# Reading an antibody interface on formiminoglutamase

The starting design is an antibody Fv that sits against helices and neighboring loops of formiminoglutamase from Vibrionaceae.

Target sequence: MLYRDDDQLTYAQLPTRVEELTDFIAECDYLYLTIDLDVFPAAVAPGVSAPAARGVPLDIIEALLIPIVEASASDGEKKLLVFDIAEYNPRFDIDNQTARVAARLAWWVARRMR

Starting design: VH: EVQLQESGAELMKPGASVKISCKATGYTLSKYYSEWIKQRPGHSLEWIGEINVRKGTIYYNEKVKGKVTFTADASSNTAYMQLSSLTSEDSAVYYCARDPNLLDYWGQGTTLTVSS VL: DIELTQSPATLSVTPGDSVSLSCRASQSVGKFLHWYQQKSHESPRLLIKYKRILQSGIPSRFSGSGSGTDFTLSINSVETEDFGVYFCQQDGVEPLTFGGGTKLDIK

Predicted complex (target, then binder):
């Protein structure tokens, strides 16, 4: 199990984190991706029950998604098999901000998976 | 080597229908999104929509619903776009492109001219 | 739909000049902004993906930068092979849209 906290996912560290993620993906045959909306700062995704005080910026999450959706097995098939988005709570959302973030991510990822 | 070969230029009359083909070599077309893009002289590129046979998905830009139909034939590794009820506004170059993540390979374009 | 506004519409330069081409989005598209080159009588070719990453085989004189709404394609020391039309394209928000293009002409 590899774990990285939000203070380990900074812009300065991003190239290293992308390389680490890419190396992990290379060892896998298939990928399951969950985007937990709690990962984002409350200012980005307020529509969750337990919002992060700091969180990980959306731009950093998007950069980490690129190697995930680009990954192909030796047969040319995408490694990403399953994708879900977790922790949306519309009760706490503000002007559909969280719903809009989730919808854009879902649309972008779904087009690029197996 | 990945290539997309489109059918030849078409000269059509208003009200007719046309079917443009896009034959893929170097990859299995049905496993990827195939994109269709329109380019009118003096206008920007316009996304028409996409098809992915394996996923069973077809998506049309709302602006062209009822105008276009996408199909694909896995045995010939070819995608098709049919345009119906042609008007002069349909005169354009039509591209197909492969979209595994981005529009990385494009066909050479099919010039469609609709004149009375 | 996201409107991508490119400026200038035409840019006339001498080989060796350095240039910047602008693309502005009507709302944020994040990093999902890409650049294409279309030479006369050719189909578009992908140059830059995710606002700044060069596609394989593209010369290092090309670079991209920008924010979620304002993007720039830069060419350091234009070569004769670089003349043509440049388009930005976004795929962060449905539907995919393209900018109007900037024509790079020889002066």
């Amino acid at each position: 199990m590899l774990y990285r906290d939000d203070d380990q996912l900074t812009y300065a560290q991003l190239p290293t984190r992308v390389e680490e993620l890419t190396d992990f993906i290379a060892e896998c045959d298939y990928l399951y991706l969950t985007i937990d909306l709690d990962v984002f700062p409350a200012a980005v995704a307020p529509g969750v029950s337990a919002p992060a005080a700091r969180g990980v910026p959306l731009d950093i999450i998007e950069a980490l998604l690129i190697p995930i959706v680009e990954a192909s097995a030796s047969d040319g098939e995408k490694k990403l098999l399953v994708f879900d988005i977790a922790e949306y709570n519309p009760r706490f959302d503000i002007d559909n901000q969280t719903a809009r973030v989730a919808a854009r991510l879902a649309w972008w990822v779904a087009r690029r998976m197996r | 080597e990945v290539q997309l070969q489109e059918s030849g230029a078409e000269l059509m009359k208003p009200g007719a229908s046309v079917k443009i083909s896009c034959k893929a070599t170097g990859y299995t077309l049905s496993k990827y999104y195939s994109e269709w893009i329109k380019q009118r002289p003096g206008h920007s590129l316009e996304w028409i929509g996409e098809i992915n046979v394996r996923k069973g998905t077809i998506y049309y830009n709302e602006k062209v619903k009822g105008k276009v139909t996408f199909t694909a034939d896995a045995s010939s590794n070819t995608a098709y776009m049919q345009l119906s009820s042609l008007t002069s506004e349909d005169s354009a170059v039509y591209y197909c492109a492969r979209d595994p993540n981005l529009l990385d390979y494009w066909g050479q374009g099919t010039t469609l001219t609709v004149s009375s | 739909d996201i409107e991508l506004t490119q400026s200038p519409a035409t840019l006339s330069v001498t080989p060796g000049d350095s240039v910047s081409l602008s693309c502005r989005a009507s709302q944020s598209v994040g990093k999902f902004l890409h650049w294409y080159q279309q030479k006369s009588h050719e189909s578009p070719r992908l140059l830059i993906k995710y606002k700044r990453i060069l596609q394989s085989g593209i010369p290092s004189r090309f670079s991209g930068s920008g924010s979620g709404t304002d993007f720039t394609l830069s060419i350091n020391s234009v070569e004769t092979e670089d003349f043509g039309v440049y388009f930005c394209q976004q795929d962060g928000v449905e539907p995919l849209t393209f900018g109007g293009g900037t024509k790079l002409d020889i002066k």

Numbering runs sequentially along each chain, not by an antibody scheme. Binder residues are marked heavy or light; all others belong to the target. Every structure and outcome here is computed, not measured in a laboratory.

Heavy Glu35, Glu50 and Asp99 form salt bridges with the target's Arg111, and heavy Tyr33 rests against it. Light Phe32 and Tyr50 lie against Trp108, while light Lys31 pairs with Asp59. Each round mutates the best design so far, called the parent sequence.

## Round 1

Problem: In which direction does light V29T push predicted binding?

Solution: Nowhere; it stays about level, and the parent sequence stands. Valine and threonine both merely graze Arg104, which suggests little depends on this swap.

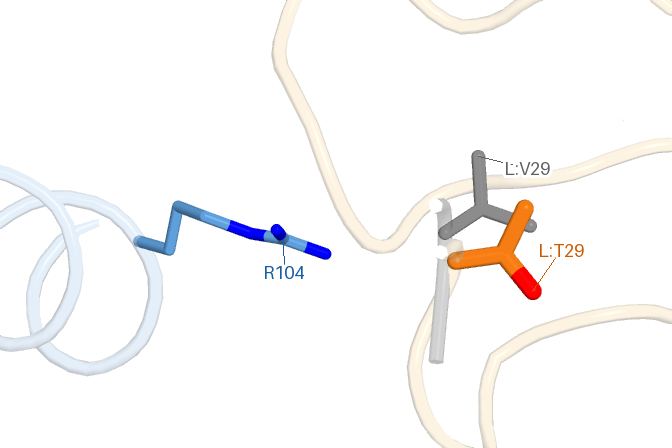
Light V29T beside Arg104, with the old side chain gray, the new one orange and the target's residues blue. Throughout, dashed lines are the polar contacts of just the one model drawn; some don't hold up in repeat predictions, and the text doesn't count them.

## Round 2

Problem: Can you say what heavy E35D does to the modelled interaction?

Solution: Nothing notable, so the mutation is left behind. The shorter acid loses the salt bridge to Arg111, but other acids around that arginine may suffice.

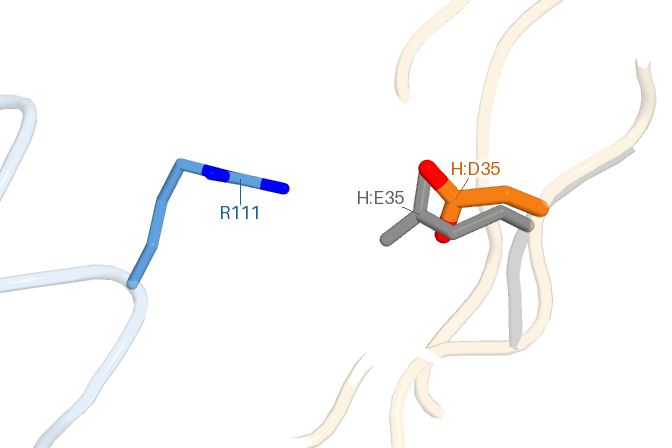
Heavy E35D with the target's Arg111.

## Round 3

Problem: Is predicted binding worse or better with heavy E50S/R54Q?

Solution: Worse, and both are dropped. Heavy Ser50 gives up the salt bridge to Arg111. Heavy Gln54 trades a salt bridge with Glu77 for a hydrogen bond and no longer leans on Arg114. Lost charge pairing is a likely cause, though either mutation could be responsible.

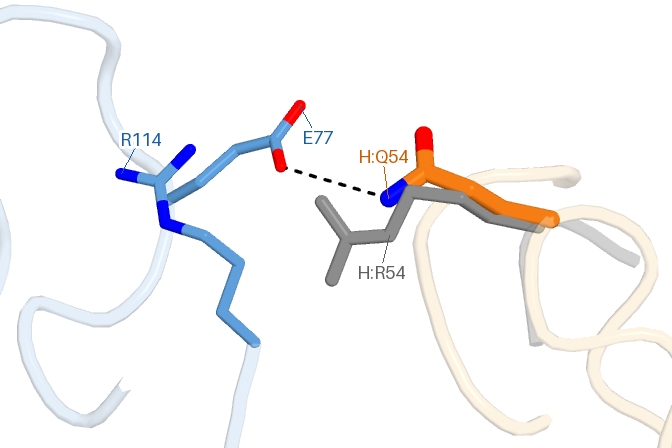
Heavy R54Q with the target's Glu77 and Arg114.

## Round 4

Problem: Does heavy K55E/light S28W do anything to binding at all?

Solution: Yes, it is predicted to weaken it greatly, and the pair is discarded. In the parent sequence, heavy Lys55 hydrogen-bonds to the backbone of Ala110 and Met113, and the backbone of light Ser28 bonds to Arg104. The mutant cannot be placed reliably, so its contacts are unknown. Glutamate cannot donate hydrogen bonds as lysine does, and tryptophan adds bulk, but both explanations are conjecture.

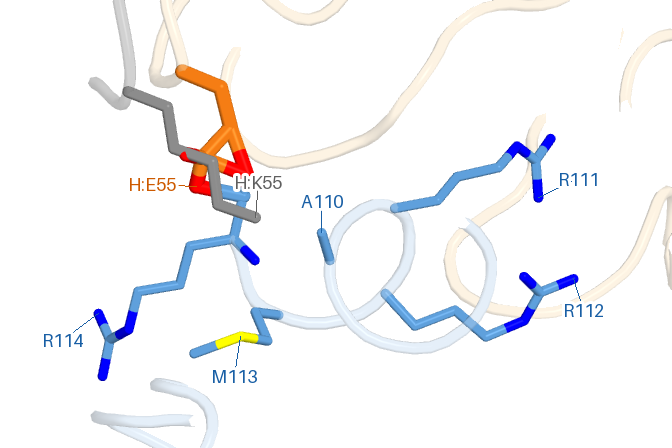
Heavy K55E with the target's Ala110 through Arg114.

## Round 5

Problem: In which direction does light G92D push predicted binding?

Solution: Upward, giving a new parent sequence. Glycine only brushes Arg104 and Trp107, whereas light Asp92 engages Arg104 through a salt bridge and a backbone hydrogen bond. Light Ser28 lets go of that arginine, but a polar side chain reaching it from CDR-L3 appears to be worth more.

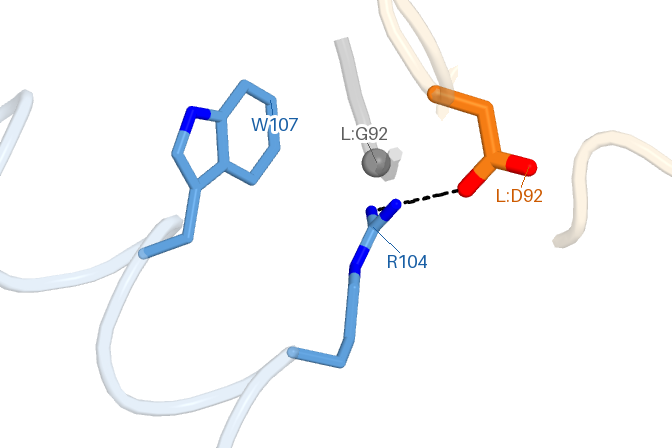
Light G92D with the target's Arg104 and Trp107.

## Round 6

Problem: What does heavy P100L do to the interaction with the target?

Solution: It tightens the modelled interaction and is carried forward. Heavy Leu100, in CDR-H3, keeps proline's backbone hydrogen bond to Lys78 and also nestles against that residue. Lysine has a long hydrocarbon stem, and covering it plausibly explains the gain.

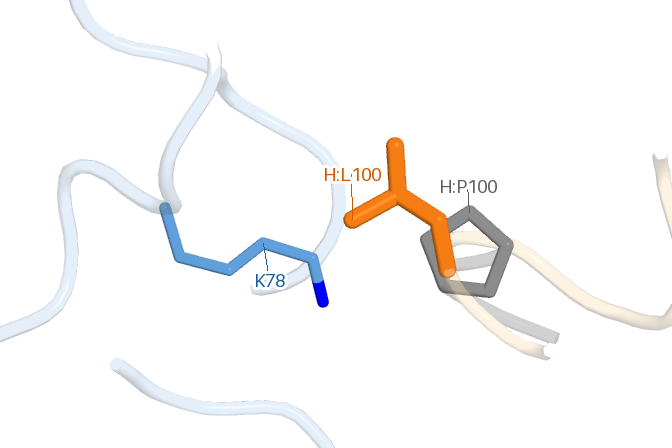
Heavy P100L with the target's Lys78.

## Round 7

Problem: Is predicted binding worse or better with heavy Y33W/light Y50G?

Solution: Far worse, so neither is kept. Heavy Trp33 still lies against Arg111, but light Gly50 loses tyrosine's packing with Ile66 and Trp108, and the binder shifts on the target. Uncovering that hydrophobic patch is the likelier cause, although the pair cannot be separated.

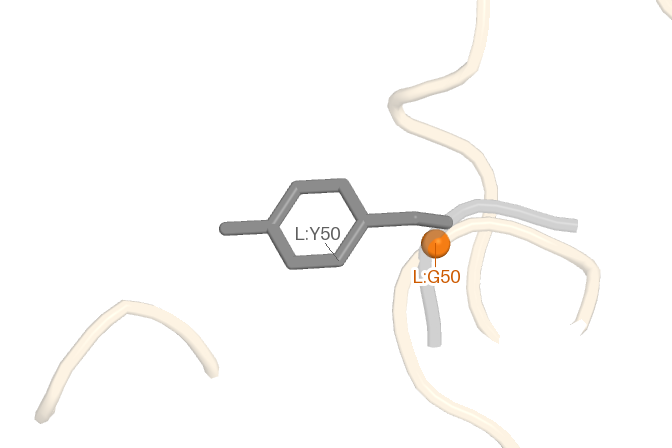
Light Y50G, with the old binder laid onto the new pose and no target residue near enough to draw.

## Round 8

Problem: Does heavy N101D/light D92A do anything to binding at all?

Solution: Yes, predicted binding falls sharply, and the parent sequence stays. Heavy Asn101 hydrogen-bonds to Lys78 and the backbone of Glu70; aspartate gains a salt bridge to Lys78 but puts negative charge beside Glu70. Meanwhile, light Ala92 forfeits the bonds to Arg104. Repulsion and lost bonding may both contribute.

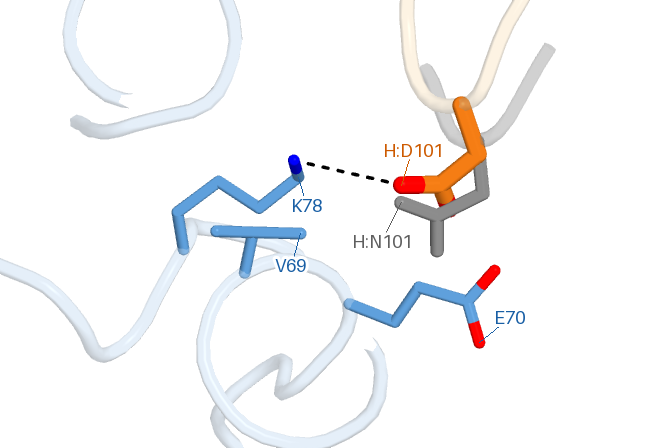
Heavy N101D with the target's Val69, Glu70 and Lys78.

## Round 9

Problem: Which way does heavy K55R push predicted binding?

Solution: Neither way to speak of, so lysine remains. Arginine still bonds to the backbone of Ala110 and Met113, though no longer to that of Arg111. Either positively charged donor seems to serve.

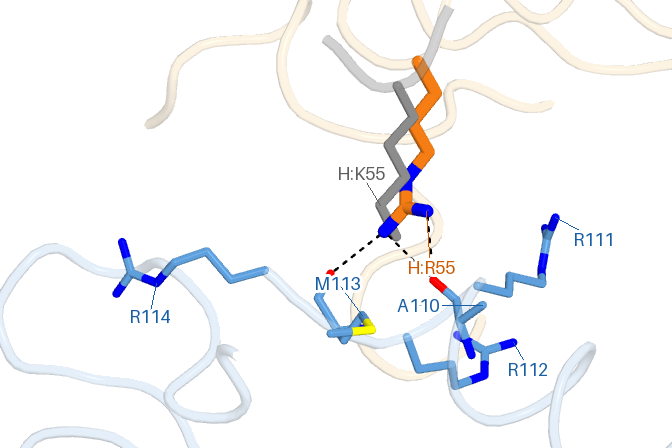
Heavy K55R with the target's Ala110 through Arg114.

## Round 10

Problem: Can you say what light K31Y does to the interaction?

Solution: It loosens the predicted interaction and is set aside. Light Lys31 forms salt bridges with Asp59 and Glu62, while tyrosine simply lies along Asp59, Ala63 and Ile66. This acidic stretch of helix apparently prefers a positive charge to extra packing.

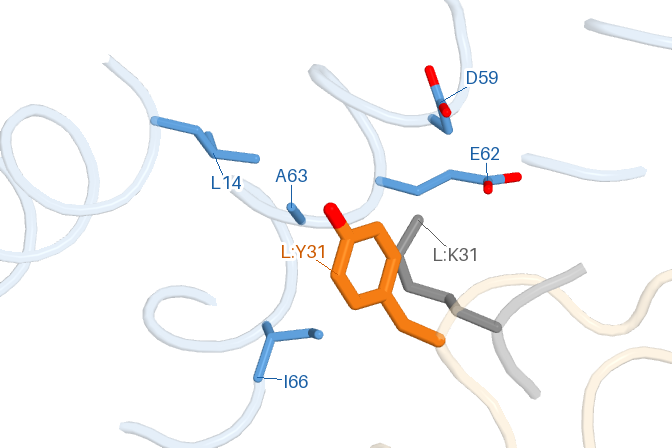
Light K31Y with the target's Asp59, Glu62, Ala63 and Ile66.

## Round 11

Problem: Is binding expected to be worse or better with heavy D99P?

Solution: Much worse, and aspartate stays. Heavy Asp99 pairs with Arg111, while the proline variant yields no trustworthy placement to inspect. Proline removes the charge and restricts the backbone, and either could upset the fit of CDR-H3.

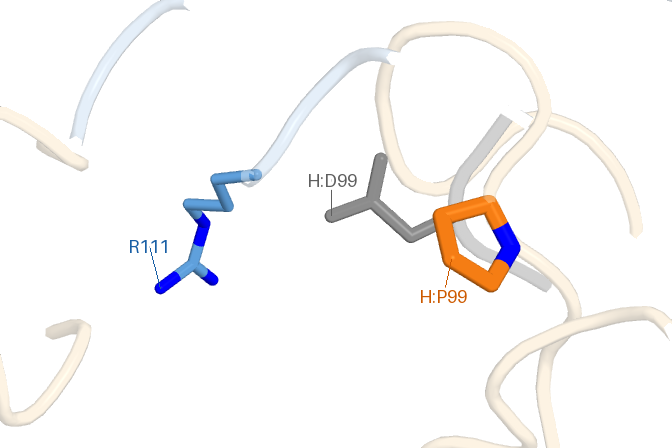
Heavy D99P with the target's Arg111.

## Round 12

Problem: Does light D92Q do anything to predicted binding?

Solution: Not really; it is neutral and is not adopted. Glutamine keeps the backbone hydrogen bond to Arg104 and replaces the salt bridge with side-chain hydrogen bonding and packing. Engaging this arginine seems to matter more than carrying a charge.

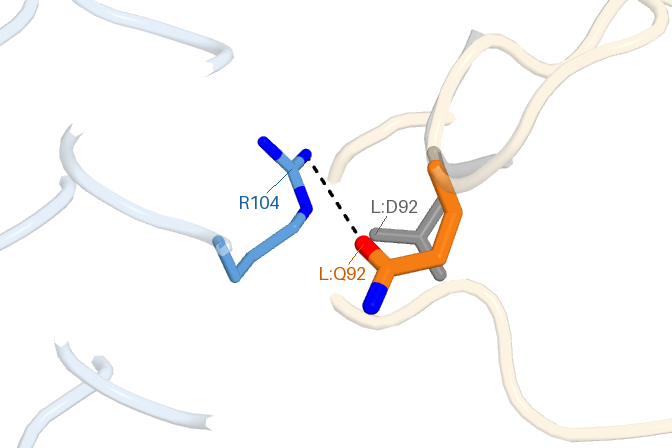
Light D92Q with the target's Arg104.

## Round 13

Problem: In which direction does heavy Y33N push computed binding?

Solution: Downward, so tyrosine is retained. Asparagine bonds to the backbone of Arg111 but gives up the ring's packing against that residue. A broad aromatic face probably suits the arginine better.

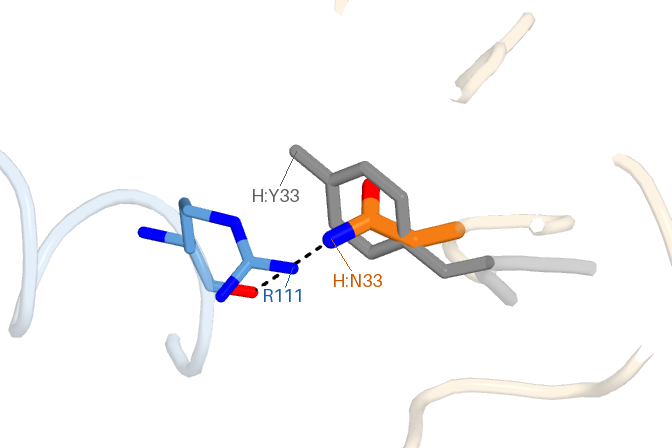
Heavy Y33N with the target's Arg111.

## Round 14

Problem: What does heavy Y32A/light L96Y do to the interaction?

Solution: It tightens the predicted interaction, and both mutations enter the parent sequence. Heavy Ala32 loses tyrosine's hydrogen bond to the backbone of Gly76. Light Leu96, by now without a stable target contact, becomes a tyrosine that hydrogen-bonds to Arg111. That bond may outweigh the loss, but neither mutation is tested alone.

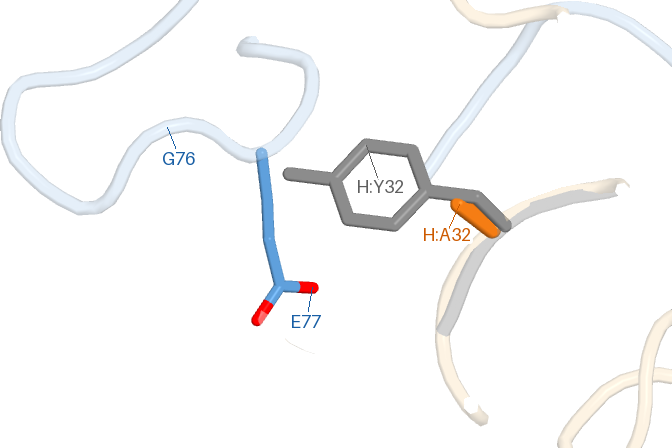
Heavy Y32A with the target's Gly76 and Glu77.

## Round 15

Problem: Is predicted binding worse or better with heavy E35H/light F32N?

Solution: Neither; it is about unchanged, and the parent sequence stands. Heavy His35 loses the salt bridge to Arg111, echoing round 2. Light Asn32 exchanges packing against Glu62 and Trp108 for a hydrogen bond to Trp108. Both positions look tolerant, though opposing effects could be cancelling.

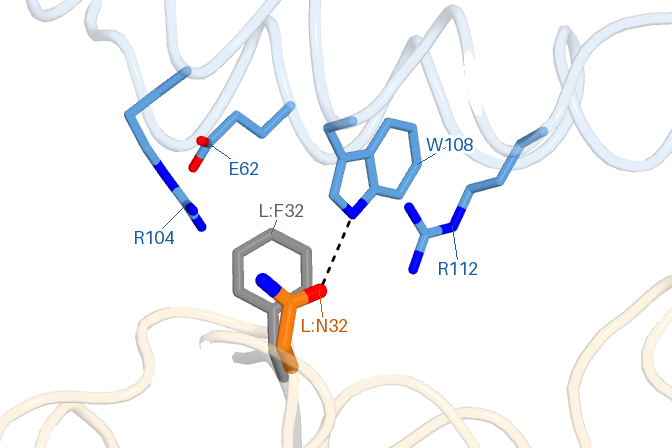
Light F32N with the target's Glu62, Arg104, Trp108 and Arg112.

## What the target asks of a binder

The best design carries heavy Y32A/P100L and light G92D/L96Y. It is predicted to bind far better than the start, with a confidently modelled interface.

Final design: VH: EVQLQESGAELMKPGASVKISCKATGYTLSKAYSEWIKQRPGHSLEWIGEINVRKGTIYYNEKVKGKVTFTADASSNTAYMQLSSLTSEDSAVYYCARDLNLLDYWGQGTTLTVSS VL: DIELTQSPATLSVTPGDSVSLSCRASQSVGKFLHWYQQKSHESPRLLIKYKRILQSGIPSRFSGSGSGTDFTLSINSVETEDFGVYFCQQDDVEPYTFGGGTKLDIK

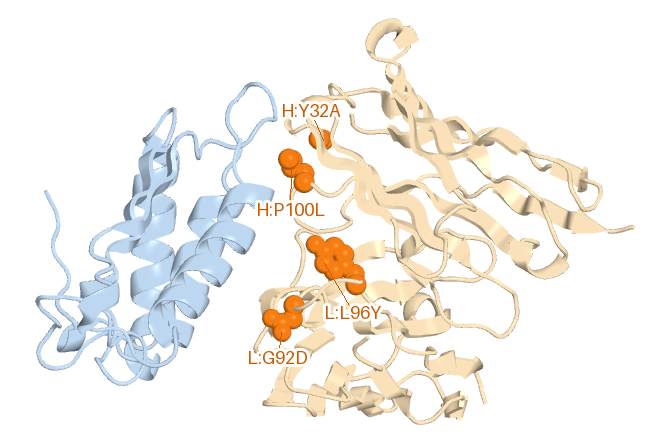
The whole final complex, with the target pale blue, the binder pale orange and the side chains that differ from the start as orange spheres.

The predictions favor surrounding Arg111 with an aromatic ring at heavy 33, probably acids at heavy 50 and 99, and perhaps tyrosine at light 96. They also favor aspartate or glutamine at light 92 for Arg104, leucine at heavy 100 against Lys78, and a positive charge at light 31 for Asp59 and Glu62. Lysine or arginine suits heavy 55, while the salt bridge from heavy 35 appears dispensable.

They disfavor proline at heavy 99, asparagine at heavy 33 and tyrosine at light 31. With less certainty, since the evidence comes from paired mutations, they warn against stripping the ring from light 50 or placing acids at heavy 55 and 101.